# Fitting a helical minibinder to ThiS

A phenylalanine on a loop near the C-terminus dominates this site on the thiamine biosynthesis protein ThiS from Acidaminococcus. Beside it lies a patch of strand with small hydrophobic residues and two glutamates. The binder is a helical miniprotein of 93 residues.

Target sequence: MEIMVNGKACTLKEGATVTDALKALGAVPIYTAVEVDGRLVPKEDWDAMALKKDMRLEVVSFVGGG

Starting binder: SPGETAEDLINAMREAGRKFREGKISPEEYVRRFQSILPRVAESRAMGPAEKLAAVEEILALFFSEVVGKDDDEENVKAYLMVILRYYERRIL

This is the structural model for those sequences.
Amino acid sequence: MEIMVNGKACTLKEGATVTDALKALGAVPIYTAVEVDGRLVPKEDWDAMALKKDMRLEVVSFVGGG
Amino acid sequence: SPGETAEDLINAMREAGRKFREGKISPEEYVRRFQSILPRVAESRAMGPAEKLAAVEEILALFFSEVVGKDDDEENVKAYLMVILRYYERRIL
């Protein structure tokens, strides 16, 4: 399935979760905030929230590469 | 707690920052304390909505001052904090 992450198309397995998307991006969870379709998804929900085609994720990490 | 004032919660954030600067808590623990303080602002019954929002903004400013270091880090910290501010604005207002 295709989703948008930070304005770019990203292909994930069907049934992929927010956690799966973050792993694919290499994001460090403690330093990361995630919005799905304009609403923040609390860290507690990342493992259980299944993504769907055409969802828009904004993934923001305040600790970046140097 | 529901009885916490803006001063109580801002001081909790200042104490976490002091411990972080002193090396007494890890960066990860500092972030966890920051993240735990924000819901307490939203849940307080000692503050009205405008006071809650001002307290959130002050706590975000304190966090920013402790973690900003380089230009790339500054933009990332700002983007992160804007997501959080939007969330609490909606929750409070």

At the start, binder residues V31, F63, N76, V77 and Y80 surround that phenylalanine, target F62. Binder helix 2 meets target I30 and Y31, while helix 4 crosses the strands, its R86 forming a salt bridge with target E35.

Every structure and effect here is computed, and none has been confirmed by experiment. Each step alters the baseline, meaning the best design so far.

## V to M at position 83

V83, on binder helix 4, rests against target A33 and E35. The modeled complex suggests that methionine here tightens binding greatly, and this variant becomes the baseline. M83 keeps both contacts and reaches target E58 and V60, while binder Y87 picks up target P42. The longer, flexible side chain probably fills space over the strands that valine leaves open.

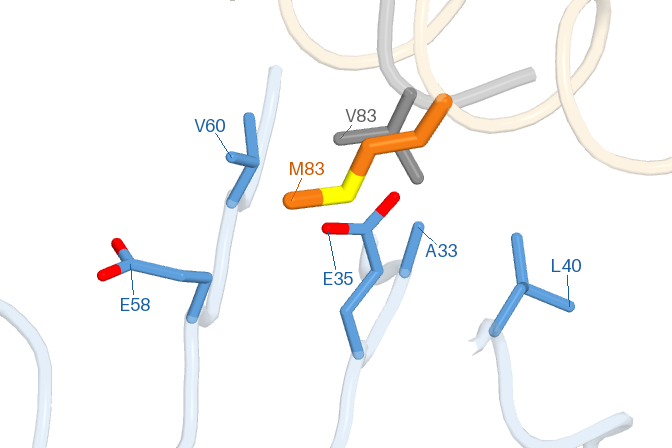
V to M at position 83, with the old side chain gray, the new one orange, and target A33, E35, L40, E58 and V60 blue. Each close-up shows one of several predicted models, with close polar atoms joined by dashes; only those that persist from model to model count as bonds in the text.

## E to K at position 58

The binder's own E58, on helix 3, has no consistent partner on the target. Introduced here, lysine leaves predicted affinity about the same, so the baseline stands. It finds no partner either, which presumably makes the charge reversal harmless.

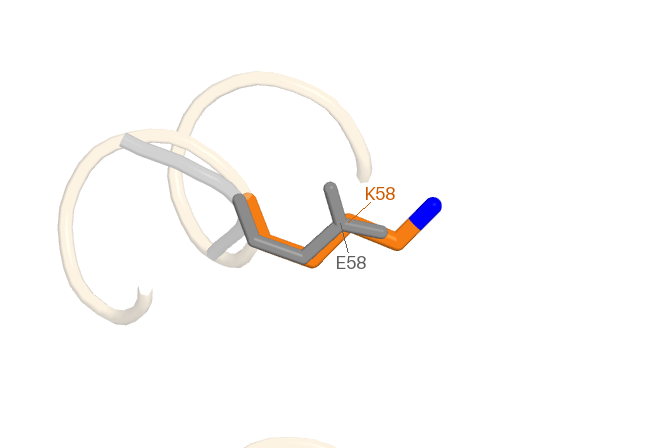
E to K at position 58, with no target residue near enough to draw.

## N to D at position 76

N76, on helix 4, lies against target F62. If aspartate goes in, the baseline is expected to remain the better binder. D76 still touches F62, so the cost may come from placing a negative charge, which prefers water, beside a nonpolar ring.

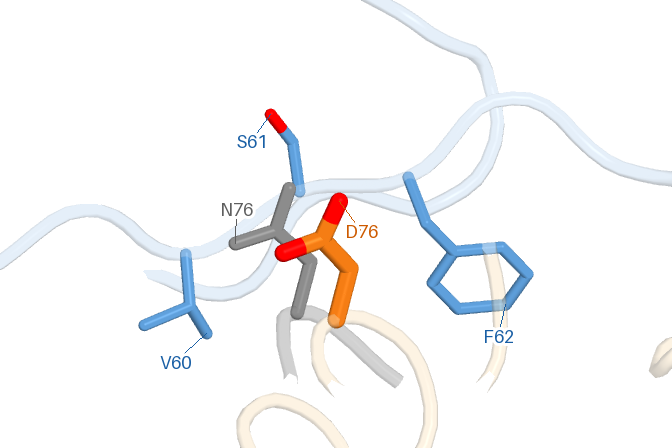
N to D at position 76, with target V60, S61 and F62.

## Y to S at position 80

Y80, on helix 4, spans target T32, A33 and F62. The computed verdict on serine is sharply reduced binding, and tyrosine stays. The variant cannot be placed reliably on the target. Serine is probably far too small to bridge strand and loop as the ring does.

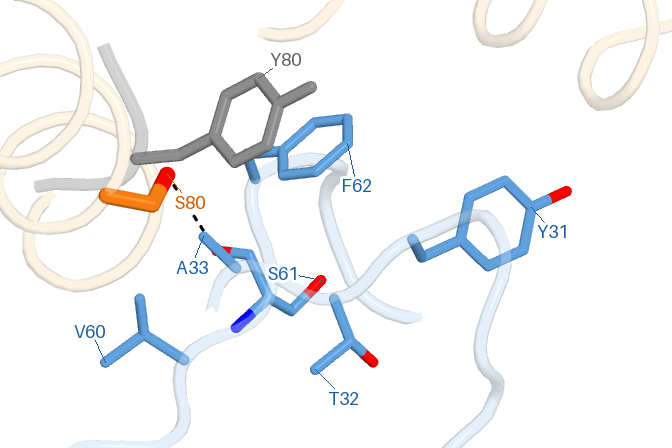
Y to S at position 80, with target Y31, T32, A33, V60, S61 and F62.

## M to R at position 83 and Y to R at position 87

Binder M83 covers target A33, E35, E58 and V60, and Y87, a turn further along, leans on target L40 and P42. With arginine at both, predicted binding suffers badly, and neither is kept. The binder adopts a different pose, in which neither arginine holds a contact. Charged groups seem ill suited to this packing despite the nearby glutamates, though the two effects cannot be separated.

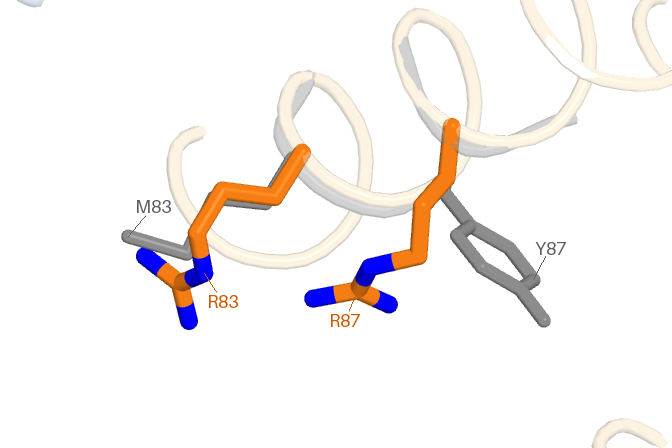
M to R at position 83 and Y to R at position 87, with the old binder overlaid on the new pose and no target residue near enough to draw.

## E to F at position 28

E28, on helix 2, only grazes target I30 and Y31. Modeling suggests that phenylalanine loosens binding severely, so glutamate remains. No dependable pose emerges, and the light contacts of E28 do not explain so large a loss.

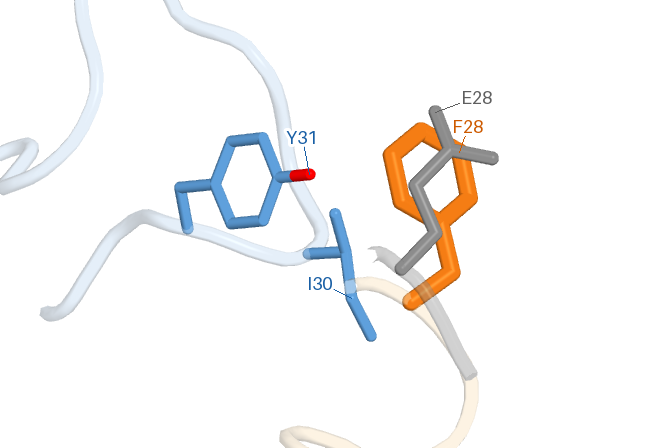
E to F at position 28, with target I30 and Y31.

## Y to I at position 87

Binder Y87 lies across target L40 and P42. Isoleucine in its place gives a badly compromised predicted affinity and is dropped. The binder's placement becomes uncertain. Hydrophobicity alone appears insufficient, perhaps because a short, branched side chain cannot cover the loop as a flat ring can.

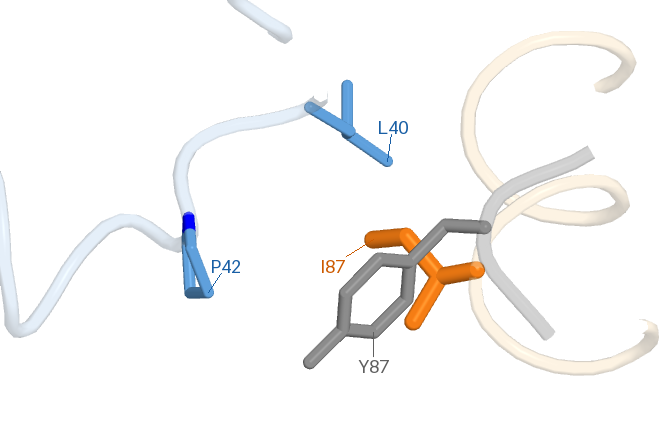
Y to I at position 87, with target L40 and P42.

## P to L at position 27

P27, on helix 2, just brushes target Y31. If leucine replaces it, the baseline is predicted to be outperformed, so the change is carried forward. L27 settles against Y31, and neighboring binder E28 now rests on target I30. Leucine's longer reach likely buries more of the aromatic ring.

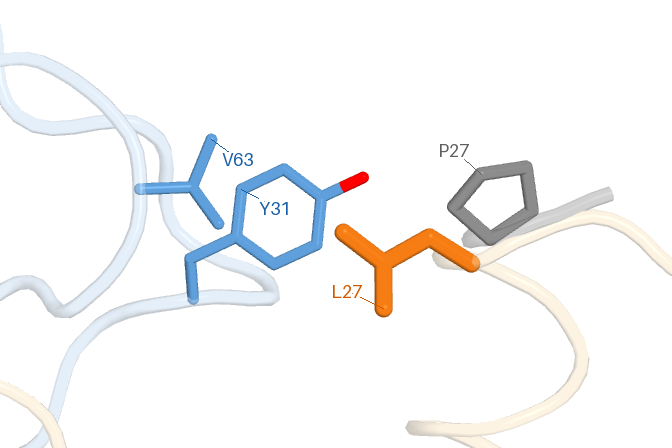
P to L at position 27, with target Y31 and V63.

## V to L at position 77 and I to L at position 84

On helix 4, V77 contacts target F62, and I84 skims target L40. The verdict on leucine at both is improved binding in the model, and both join the baseline.

L77 stays on F62, and L84 remains marginal. Elsewhere, binder V67 closes on F62, binder D73 makes a backbone-to-backbone hydrogen bond with it, and binder N76 reaches target V60. This suggests a snugger pocket around the phenylalanine, although neither leucine can be credited alone.

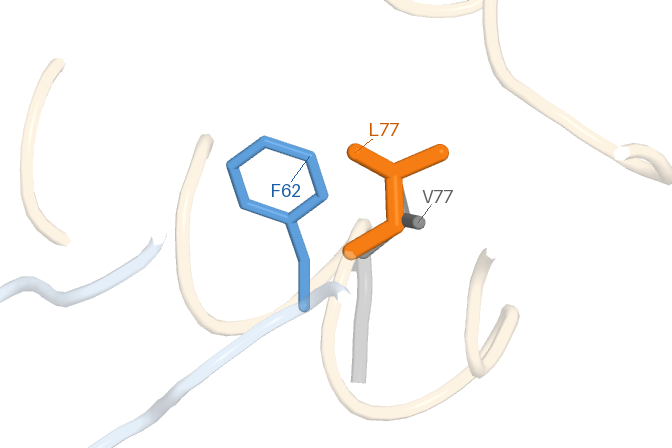
V to L at position 77, with target F62.

## M to W at position 83

Binder M83 sits over target A33, E35, E58 and V60. The modeled complex indicates that tryptophan loosens binding, so methionine stays. W83 adds target V34 and V59, but binder A79 loses its packing against target V60, as does binder R90 against target R39. The rigid indole may prop the helix away, gaining contacts at its neighbors' expense.

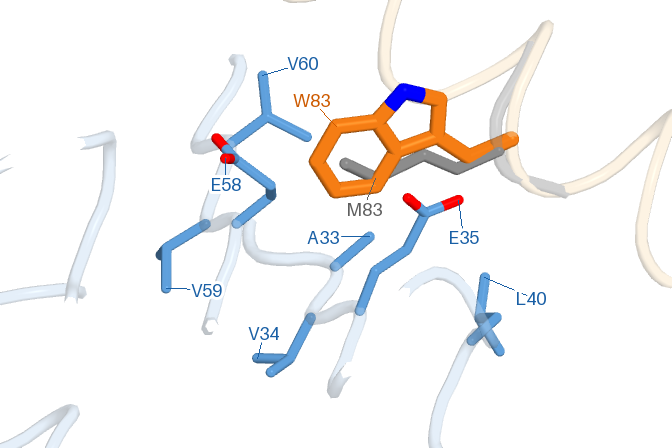
M to W at position 83, with target A33, V34, E35, L40, E58, V59 and V60.

## Q to E at position 35 and Y to K at position 87

Q35, on helix 2, hydrogen bonds to target K43 and to the backbone of target I30, while binder Y87 covers target L40 and P42. Introduced together, glutamate and lysine severely compromise predicted affinity, and the baseline holds.

Binder E35 forms a salt bridge with K43 but gives up the backbone bond, and K87 keeps only L40. Binder V31 also leaves target F62, and binder Y80 leaves target T32. The new ion pair apparently cannot repay these losses, and either change could be responsible.

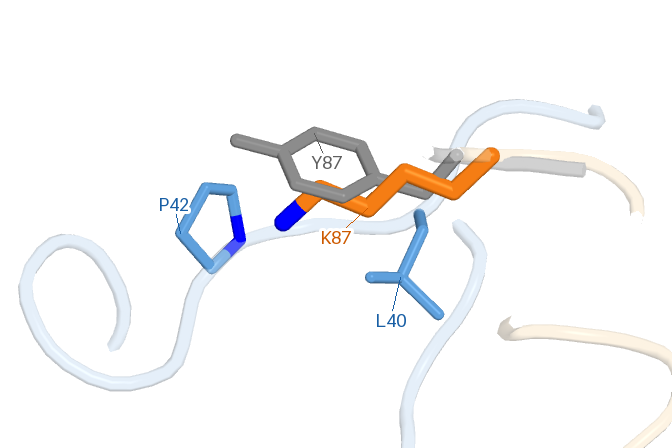
Y to K at position 87, with target L40 and P42.

## D to E at position 73

D73, in a binder loop, shares a main-chain hydrogen bond with target F62. If glutamate takes over, the variant is expected to roughly match the baseline, which is retained. E73 only grazes target F62 and G64, and binder N76 slips off target V60. That contact and the hydrogen bond seem to contribute little.

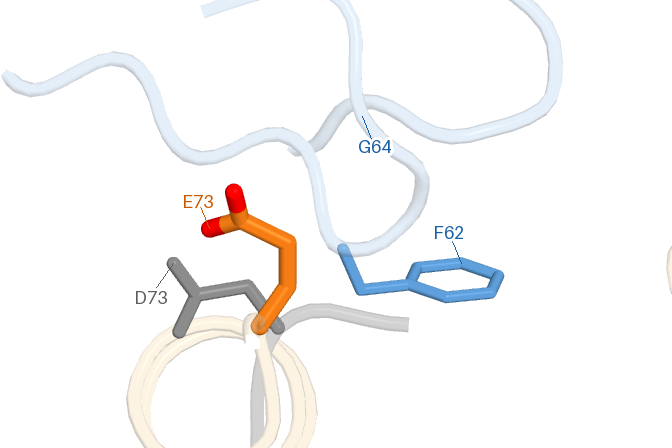
D to E at position 73, with target F62 and G64.

## Q to F at position 35

Binder Q35 links the target's I30 backbone and K43. The predicted verdict on phenylalanine is greatly reduced binding, so glutamine is kept. F35 makes neither hydrogen bond and scarcely reaches K43. This spot likely needs a group such as an amide, which can both donate and accept.

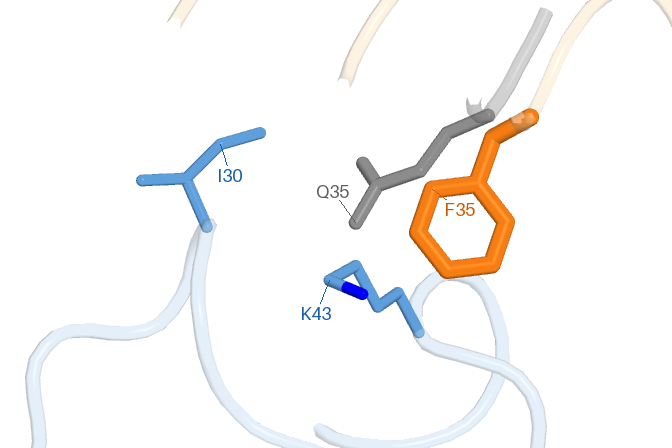
Q to F at position 35, with target I30 and K43.

## N to E at position 76

In the current baseline, N76 touches target V60 and F62 and hydrogen bonds to the backbone of target S61. With glutamate, modeled binding suffers, and asparagine stays. E76 lies against all three residues without the hydrogen bond, while binder D72 gains contact with F62. As with aspartate, a carboxylate seems a poor substitute for the neutral amide.

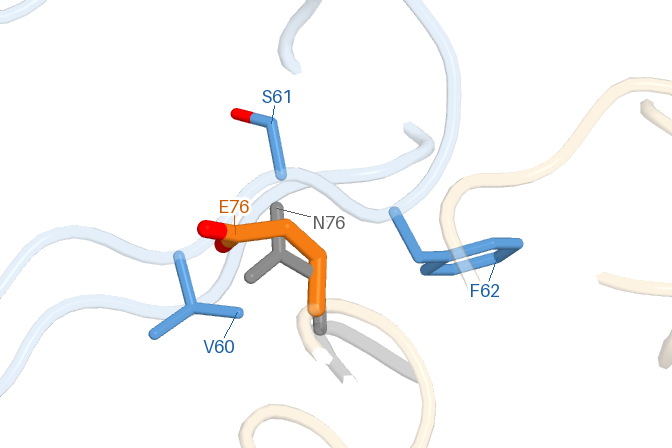
N to E at position 76, with target V60, S61 and F62.

## D to S at position 73 and R to E at position 90

Binder D73 bonds to the backbone of target F62, and R90, on helix 4, sits against the like-charged target R39. The model suggests that serine and glutamate together leave binding essentially unchanged, so neither is adopted.

S73 only brushes F62, binder N76 loses target V60, and E90 forms no lasting contact. Relief of repulsion may offset lost packing, or both positions may simply matter little.

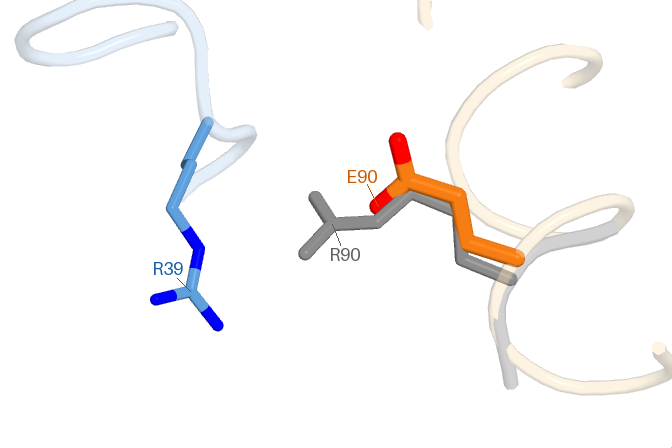
R to E at position 90, with target R39.

## D to N at position 71

D71, in the binder loop, lightly touches target F62, V63 and G64. Asparagine here conserves predicted affinity, and the baseline is unaltered. N71 skims only V63 and G64, suggesting that the negative charge is dispensable.

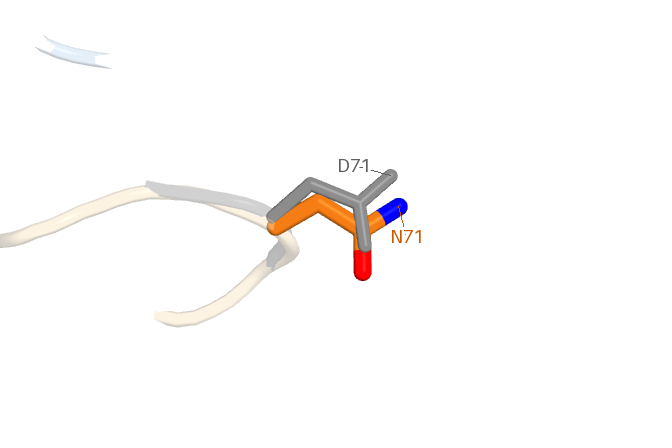
D to N at position 71, with no target residue near enough to draw.

## D to K at position 71

Binder D71 again starts at the fringe of target F62, V63 and G64. If lysine goes in, predicted binding about equals that of the baseline, which stays. K71 makes glancing contact with F62 and V63. The position probably faces mostly solvent, since negative, neutral and positive residues fare alike.

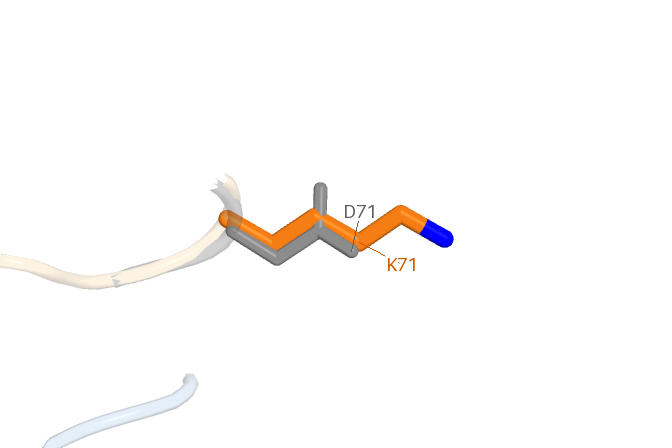
D to K at position 71, with no target residue within drawing range.

## Q to F at position 35 and D to I at position 73

Binder Q35 hydrogen bonds to target I30 and K43, and binder D73 to target F62. The computed verdict on phenylalanine and isoleucine together is much weaker binding, and both are discarded.

F35 presses against K43, I73 hardly meets F62, and binder N76 loses target V60. Since F35 alone is very costly, the missing glutamine hydrogen bonds are the likelier cause.

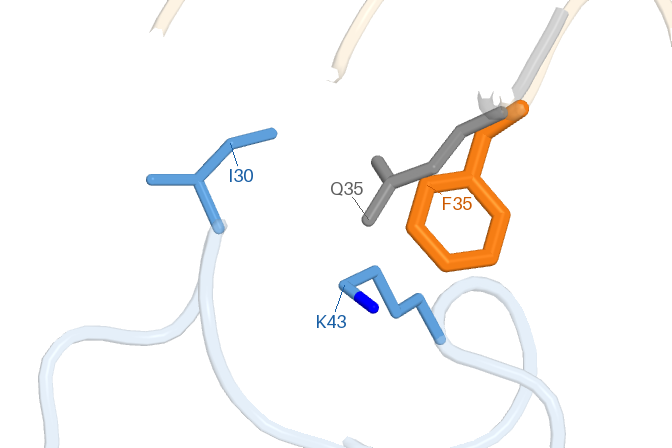
Q to F at position 35, shown with target I30 and K43.

## Y to T at position 87

Binder Y87 rests on target L40 and P42. With threonine there, predicted binding suffers, and tyrosine is retained. T87 holds L40 but misses P42, while binder M83 gains contact with L40. Shorter reach is again a plausible reason, though the contacts do not explain why threonine costs less than isoleucine did in an earlier baseline.

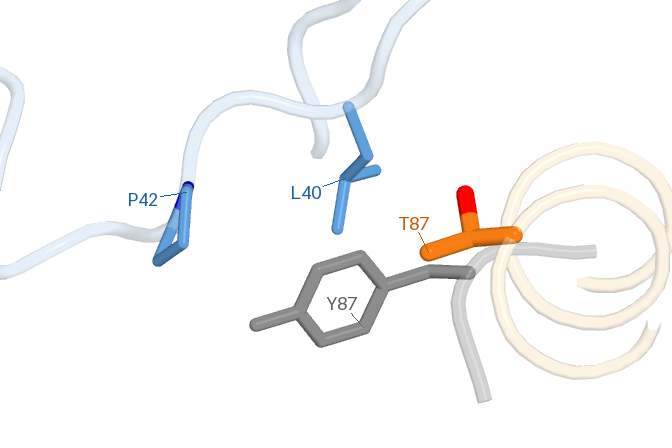
Y to T at position 87, with target L40 and P42.

## The best design

The best design carries P to L at position 27, V to L at position 77, V to M at position 83 and I to L at position 84. Its interface is modeled with confidence, and it is predicted to bind far better than the start.

Final binder: SPGETAEDLINAMREAGRKFREGKISLEEYVRRFQSILPRVAESRAMGPAEKLAAVEEILALFFSEVVGKDDDEENLKAYLMMLLRYYERRIL

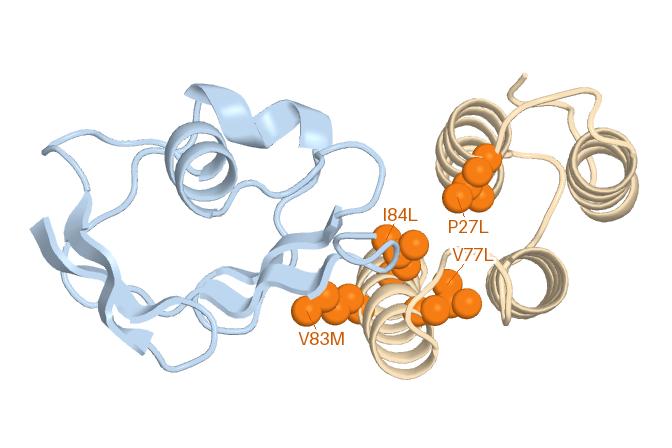
The whole final complex, with the target pale blue, the binder pale orange and side chains that differ from the start as orange spheres.

## What ThiS wants from a binder

The predictions favor a largely hydrophobic pocket around target F62, built from binder V31, F63, V67, L77 and Y80, with leucine at position 27 against target Y31. Along helix 4, they prefer tyrosine at position 80 to bridge strand and loop, flexible methionine at position 83 over the strands, and tyrosine at position 87 across target L40 and P42. The salt bridge from binder R86 to target E35 persists, but no step tests it.

They also favor neutral amides at binder positions 35 and 76, where side chains hydrogen bond to the target backbone. Binder positions 58, 71, 73 and 90 appear tolerant of the polar replacements tried.

The changes they disfavor in the binder are smaller residues at positions 80 and 87, tryptophan at position 83, acids at position 76, and phenylalanine at positions 28 and 35. Positive charges at positions 83 and 87 also look unfavorable, although they appear only in paired changes.